# A nanobody against the Aerococcus bacteriocin immunity protein

The target is the bacteriocin immunity protein from Aerococcus, or possibly one domain of it.

Target sequence: MDLKQSFTESLEHLVESLEANHPEARTTRFVRESLAEVKEAEGVALTGQIQQFLEKAPIVKSSEKLDFSVEEKELWRKVLDHKQLGNNLWGLSL

Starting nanobody, numbered sequentially along the chain: QVQLQESGGGLVQAGGSLRLSCAASGSTSSIWSMDWDRQAPGKQRELVATIFNTGSTEYADSVKGRFTISRDNAKNTVYLQMNSLKPEDTAVYYCNAFTIDGDYNSDLYWGQGTQVTVSS

A model of the two together, with the target as the first chain:
């Protein structure tokens, strides 16, 4: 499964859960809008959209107190695992 | 458990320049991003600049083109170069670090702040 397909599918699963459980959250809006942008992007623009999402999504989530279930935490983890870098202060684009 | 130490604040005349430093220690590999925020007396704290672990930067509109955030990985230090300073830039400047651990838990750490005063 290529990177675009993998990232898009992980976001789609996350959006479905966020829409069901947190429909009014700023995090839900951010993820929904980001999914739309990723779907329309290719090449360098795709890499840029993925990087921007990974940089900002945890900050948006932390700005509001969402109580994630175990399943939501797993969906979140699967999206964020696309960064491939762990603890490096200077990461690589996906 | 990240510790942050700001330095470089002071008094400067309008049109002048100043460079702030924020040295990070402790669990620095968990740092996701670092910000400079500022708070003027009687005002809400506002975001000034961000540098992400990817190297990307963002700025508040009020400082764009005048301020530059940068980092030195060897020193675990983030800088804010402030040029063309204005009296409205007068504030306490805070460094903060947003961290994410291996379980994707987040935390936010703050420095003590450094005063910047821009005289007209």
């Amino acid at each position: 499964m290529d990177l675009k397909q993998s990232f898009t599918e992980s976001l789609e699963h996350l959006v479905e859960s966020l829409e069901a459980n947190h429909p009014e959250a700023r995090t839900t809006r951010f993820v929904r809008e980001s999914l739309a942008e990723v779907k329309e992007a290719e090449g360098v623009a795709l890499t840029g959209q993925i990087q921007q999402f990974l940089e900002k999504a945890p900050i948006v989530k932390s700005s509001e107190k969402l109580d994630f279930s175990v399943e939501e935490k797993e969906l979140w983890r699967k999206v964020l695992d696309h960064k491939q870098l762990g603890n490096n202060l200077w990461g690589l684009s996906l | 458990q990240v510790q942050l130490q700001e330095s470089g604040g002071g008094l400067v005349q309008a049109g002048g320049s100043l460079r702030l430093s924020c040295a990070a220690s402790g669990s620095t590999s968990s740092i996701w991003s670092m910000d400079w925020d500022r708070q003027a007396p009687g005002k809400q704290r506002e975001l000034v600049a961000t540098i992400f672990n990817t190297g990307s930067t963002e700025y508040a509109d009020s400082v764009k083109g005048r301020f530059t955030i940068s980092r030195d990985n060897a020193k675990n230090t983030v800088y804010l170069q402030m040029n063309s300073l204005k009296p409205e830039d007068t504030a306490v400047y805070y460094c903060n670090a947003f961290t994410i651990d291996g379980d994707y838990n987040s935390d936010l750490y703050w420095g003590q702040g450094t005063q910047v005063t821009v005289s007209s």

All structures and binding effects described here are computed rather than measured, so they may be mistaken.

## The CDR loops on the target's helices

The first mutant is S30N + W32G, in CDR1. S30 has no lasting contact with the target, while W32 lies against target P58 and K83 and hydrogen-bonds to the backbone of target E55. The result is a large predicted loss, and the starting sequence remains the working design. The mutant cannot be placed reliably on the target. Removing the indole is the obvious suspect, although the pair does not separate the two effects.

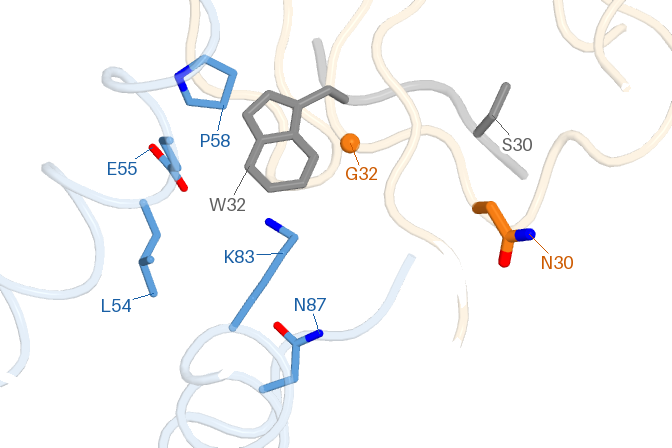
W32G and S30N near target E55, P58 and K83, with old side chains gray, new ones orange and target residues blue. Here and below, any dashes link polar atoms that lie close in one sampled model; a bond that most other predictions lack is treated as absent in the text.

In S33N + S56K, the first serine only grazes target I59, and the second hydrogen-bonds to target Q51 and E55. Predicted affinity falls sharply, and no dependable binding mode emerges. A lysine near a glutamate looks attractive, but it may be too long for a spot where a small hydroxyl reaches both partners. The larger residue at 33 could also be responsible.

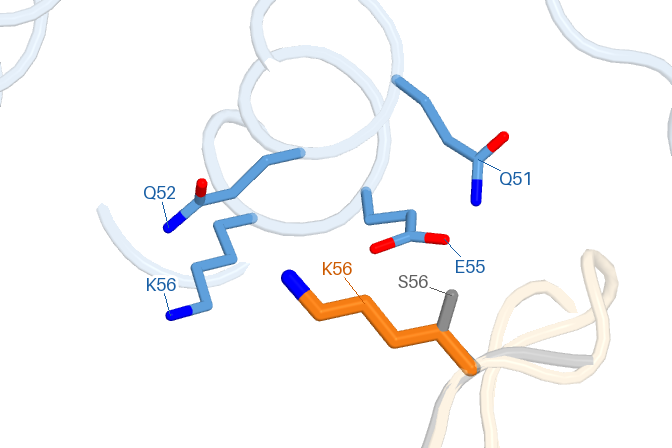
S56K laid onto the earlier design's pose, beside target Q51, Q52, E55 and K56.

I31S replaces a CDR1 isoleucine that makes no consistent contact with the target. This mutant comes out far behind in the prediction, with no settled position on the target. The contacts don't explain it. Perhaps the isoleucine supports the loop conformation that presents its neighbour, W32.

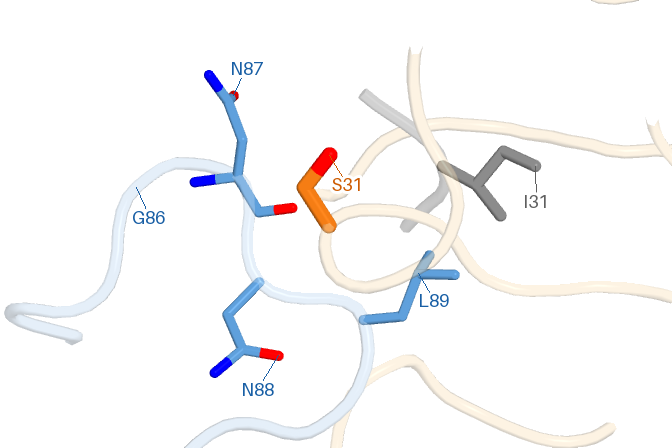
I31S laid onto the earlier design's pose, with target G86, N87, N88 and L89.

T54S + F98L alters two loops. T54 in CDR2 rests against target Q51 and E55 and hydrogen-bonds to the latter, while F98 in CDR3 covers target P58, I59 and S62. The pair underperforms badly in silico, and its placement is uncertain. Both substitutions look conservative, but each trims nonpolar surface from a contact residue, so either could loosen the fit.

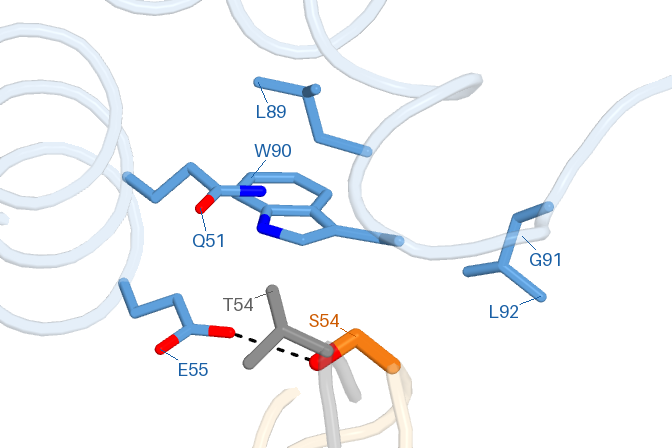
T54S with target Q51, E55 and the stretch from L89 to L92.

Y104G removes a CDR3 side chain that lies along target R77 and L80 and hydrogen-bonds to target D81. The predicted loss is large, so the starting sequence is still the working design. There is no trustworthy complex to inspect, but the tyrosine probably anchors this end of the interface. Glycine offers neither ring nor hydroxyl, and may also make the loop more flexible.

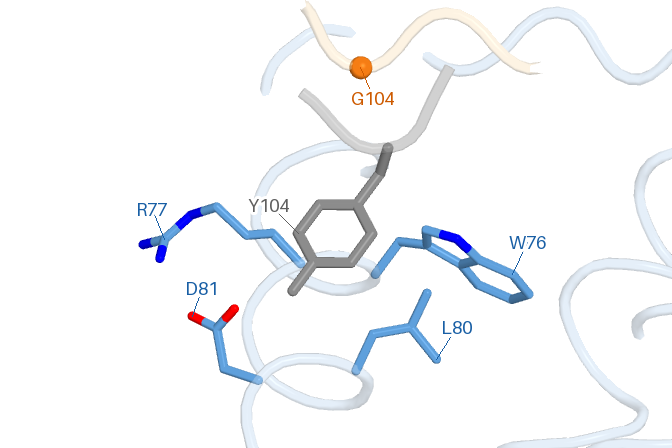
Y104G laid onto the earlier design's pose, next to target W76, R77, L80 and D81.

## The tip of CDR2

S30N + N53I combines a substitution at the noncontacting S30 with one at N53, which brushes target L89 and W90. Predicted affinity rises, and the working design takes on both. N30 still has no stable partner and I53 only skims target W90, but the nanobody shifts and its Y104 now meets target K83. A nonpolar residue may suit the surroundings of position 53 better than an amide does, though neither substitution can be credited alone.

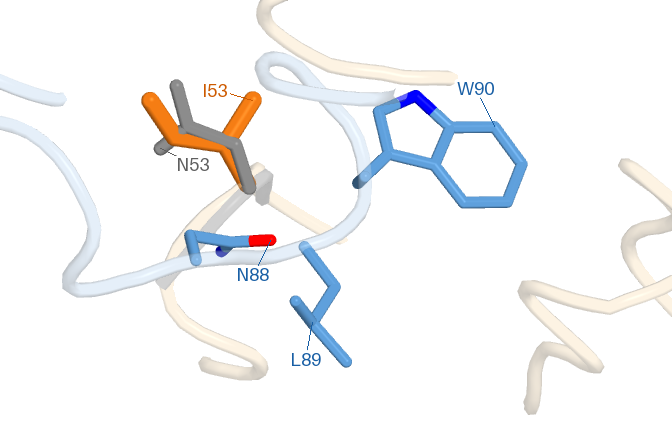
N53I beside target N88, L89 and W90.

T54S, now by itself, takes the methyl group off the threonine that contacts target Q51 and hydrogen-bonds to target E55. It underperforms the new working design in silico. The serine hydrogen-bonds to both residues and still leans on Q51, but no longer packs against E55. The close fit of the methyl seems to be worth more than an additional polar contact.

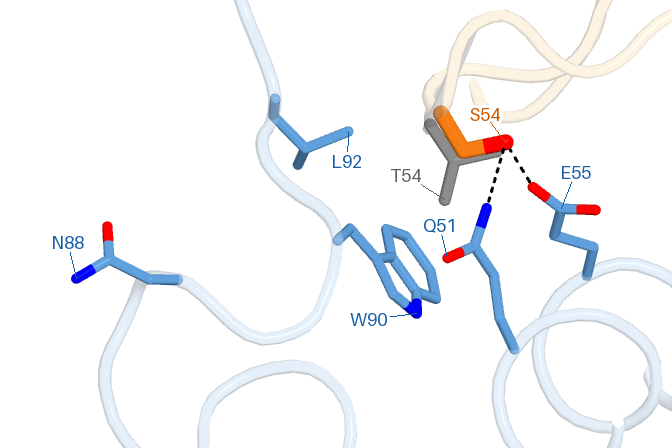
T54S among target Q51, E55, N88, W90 and L92.

T54Q puts a longer polar side chain in place of that same threonine, against target Q51 and E55. Predicted affinity falls steeply. The glutamine leaves both partners and lies against target W90 instead. Binder S56 also loses its hydrogen bond to target Q51, and binder Y104 its contact with target K83. Glutamine is probably too long to preserve this compact polar network.

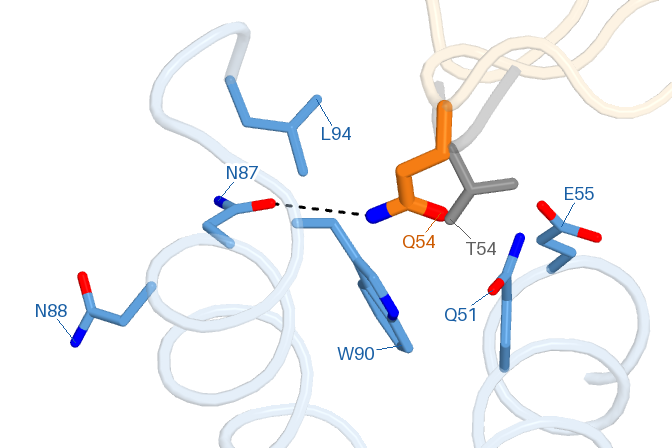
T54Q with target Q51, E55, W90 and L94.

I53F introduces an aromatic ring where the isoleucine just reaches target W90. The mutant comes out ahead in the prediction and becomes the working design, carrying N30 and F53. The nanobody shifts again, and F53 settles against target L54 and K83, while binder Y104 gives up its own contact with K83. The ring likely spans the gap to the leucine and the aliphatic part of the lysine, burying surface that the smaller residue could not reach.

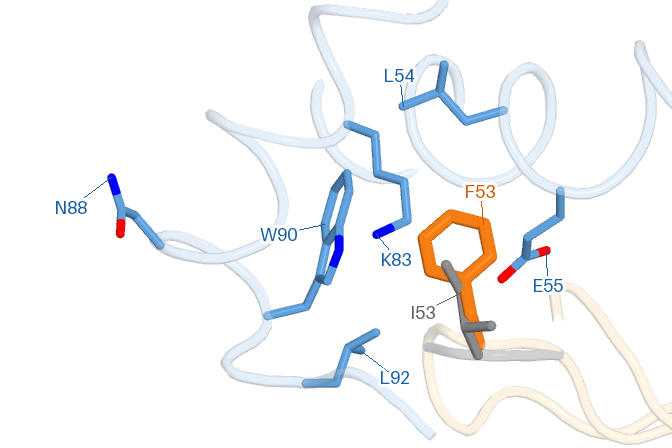
I53F near target L54, E55, K83 and W90.

## Along CDR3 and the flanks of CDR2

D101N + N105D moves a negative charge between two CDR3 positions, neither of which is in regular contact with the target. Predicted affinity is essentially unchanged, and the pair is not kept. The new residues find no partners either, so the location of this charge appears to matter little.

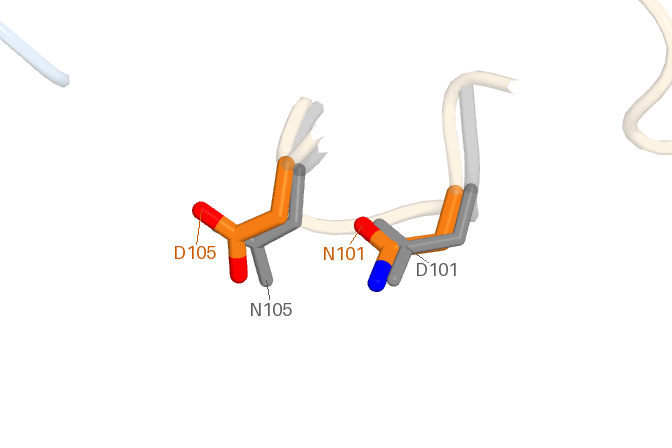
D101N and N105D, with no target residue close enough to draw.

F52W enlarges a CDR2 ring that sits against target E55 and K56 in the working design. The outcome is a predicted loss. Tryptophan keeps both contacts and even adds a hydrogen bond to the E55 backbone, so the contacts alone don't account for it. The bulkier ring may simply fit less comfortably.

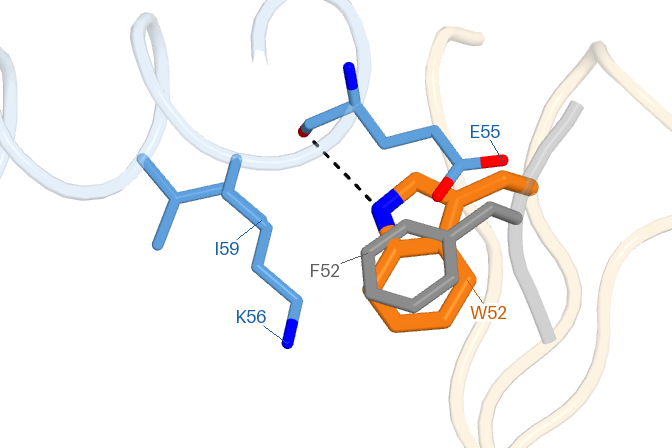
F52W against target E55, K56 and I59.

Next is M34L + T54Q. M34 does not engage the target, whereas T54 now nestles among target Q51, E55 and W90, still hydrogen-bonded to E55. This mutant comes out behind in the prediction. Q54 keeps a hydrogen bond and packing with target E55, and a shift brings binder R71 against target W90. However, binder S56 again loses its bond to target Q51. That recurring break suggests the glutamine disturbs the site, although M34L may contribute.

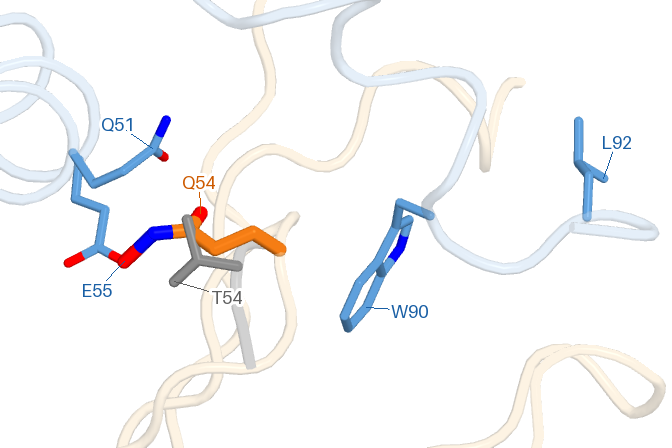
T54Q beside target Q51, E55, W90 and L92.

E58L exchanges the binder glutamate that forms a salt bridge with target K56 for a nonpolar residue. Predicted affinity falls. The leucine makes only glancing contact with the lysine, so it apparently sacrifices the charge pair without burying enough surface to compensate.

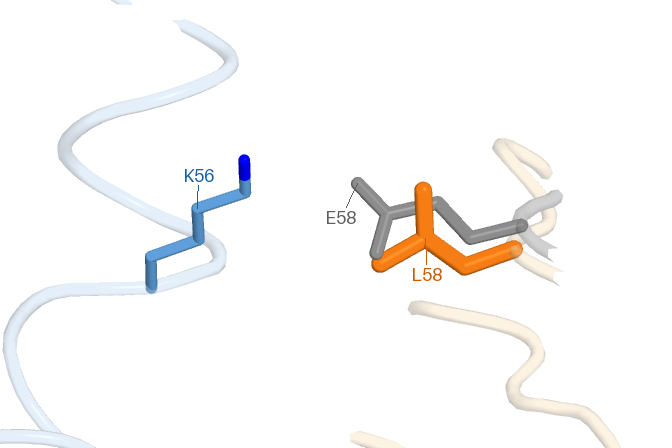
E58L opposite target K56.

D101N, on its own, neutralizes a CDR3 aspartate with no persistent target partner. The prediction is level with the working design, which keeps D101. The asparagine makes no lasting contact either, which suggests that this charge is dispensable as well as movable.

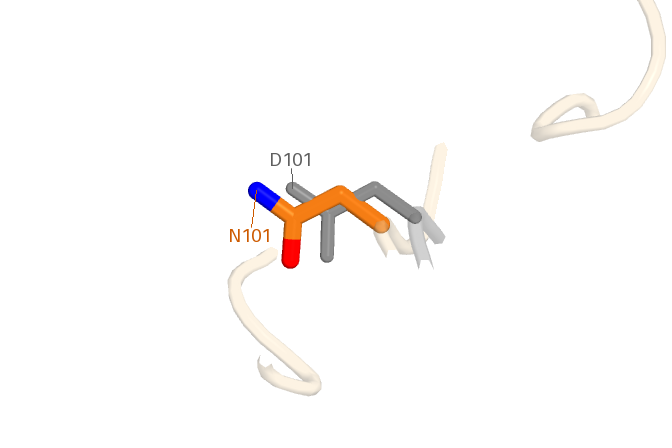
D101N, with no target residue near enough to be shown.

## CDR2 between target E55 and K83

F53S + T54S changes two neighbours. F53 lies on target L54 and K83, and T54 touches target Q51, E55 and W90. Together the substitutions give a large predicted loss. S53 hydrogen-bonds to target K83 and touches target L89, while S54 contacts target Q51 and hydrogen-bonds to target E55. The nanobody shifts and gains some CDR1 packing, but its S56 loses the bonds to both Q51 and E55. The new contacts probably cannot replace the ring, the methyl and the original polar network.

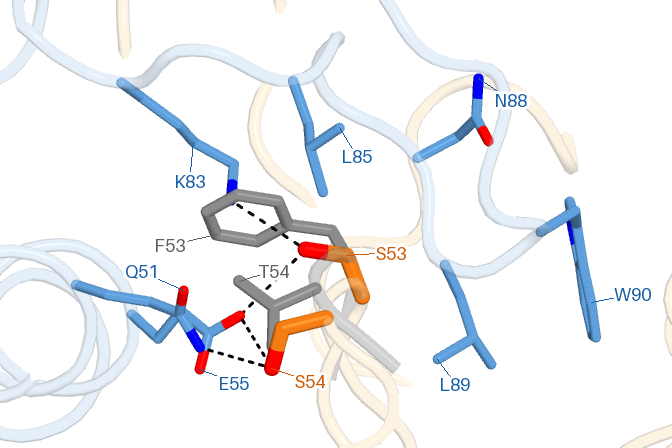
F53S and T54S with target Q51, E55, K83, L89 and W90.

F53W + S56T enlarges both the ring on target L54 and K83 and the serine bonded to target Q51 and E55. Predicted affinity stays about the same, and the working design is unchanged. W53 holds on to K83 but not L54, while T56 preserves both hydrogen bonds and adds packing against E55. Each substitution may be tolerated because it retains the essential chemistry, or a gain at one site may offset a loss at the other.

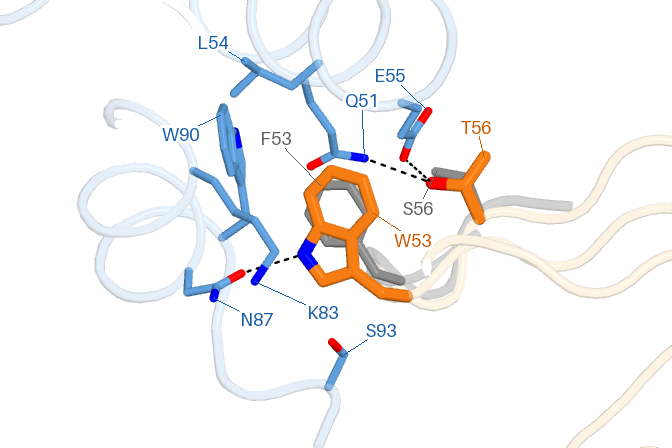
F53W and S56T near target Q51, L54, E55 and K83.

F53S alone takes the ring away from target L54 and K83, leaving binder T54 in place. It underperforms in silico, though less severely than the double serine mutant. S53 only brushes target W90, L92 and S93. Binder W32 picks up target W90 and binder Y104 regains target K83, but W32 loses its packing and backbone hydrogen bond with target L54. The phenylalanine therefore seems both to fill its own site and to help seat W32.

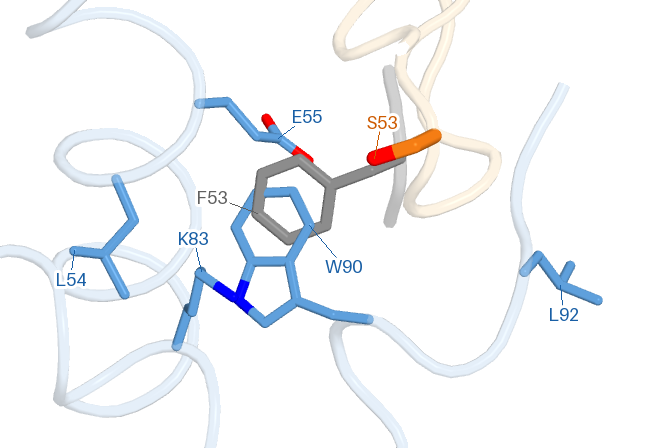
F53S with target L54, E55, K83, W90 and L92.

## The interface as a whole

The best design carries S30N + N53F relative to the start, with position 53 reached by way of isoleucine. It comes out far ahead of the starting nanobody in the prediction, and its interface is modelled with moderate confidence.

Final sequence: QVQLQESGGGLVQAGGSLRLSCAASGSTSNIWSMDWDRQAPGKQRELVATIFFTGSTEYADSVKGRFTISRDNAKNTVYLQMNSLKPEDTAVYYCNAFTIDGDYNSDLYWGQGTQVTVSS

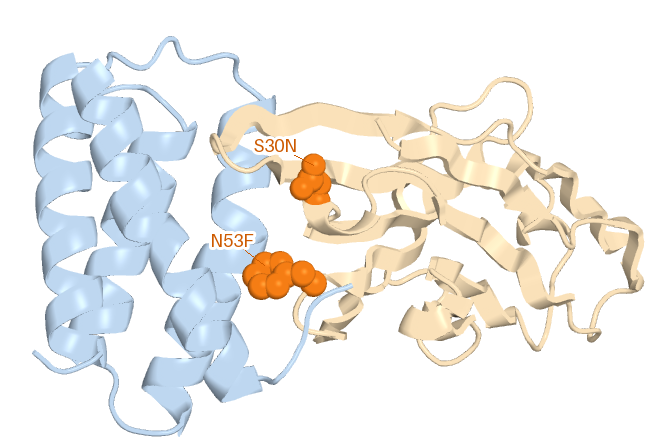
The whole final complex, with the target pale blue, the binder pale orange and the side chains that differ from the start as orange spheres.

Against this target, the predictions favor aromatic packing around a compact polar centre. At that centre, target Q51 and E55 are best met by short hydroxyl side chains: threonine at binder position 54 and serine, or perhaps threonine, at 56. Beside them, binder E58 supplies a negative charge for target K56.

Binder position 53 favors a ring that reaches target L54 and K83, and position 52 prefers phenylalanine to tryptophan. Binder Y104 provides both ring and hydroxyl for target R77, L80 and D81. Binder W32, F98 and I100 cover the patch around target P58, although none was changed in isolation. Position 101, and probably 105, accepts either aspartate or asparagine.

The predictions argue against shrinking the contacting aromatics, trimming or lengthening T54, replacing the salt bridge with a nonpolar contact and, less certainly, putting lysine at 56. They also favor keeping I31, even though it has no steady hold on the target. An added hydrogen bond is a poor guide here, since several mutants gain one and still lose predicted affinity.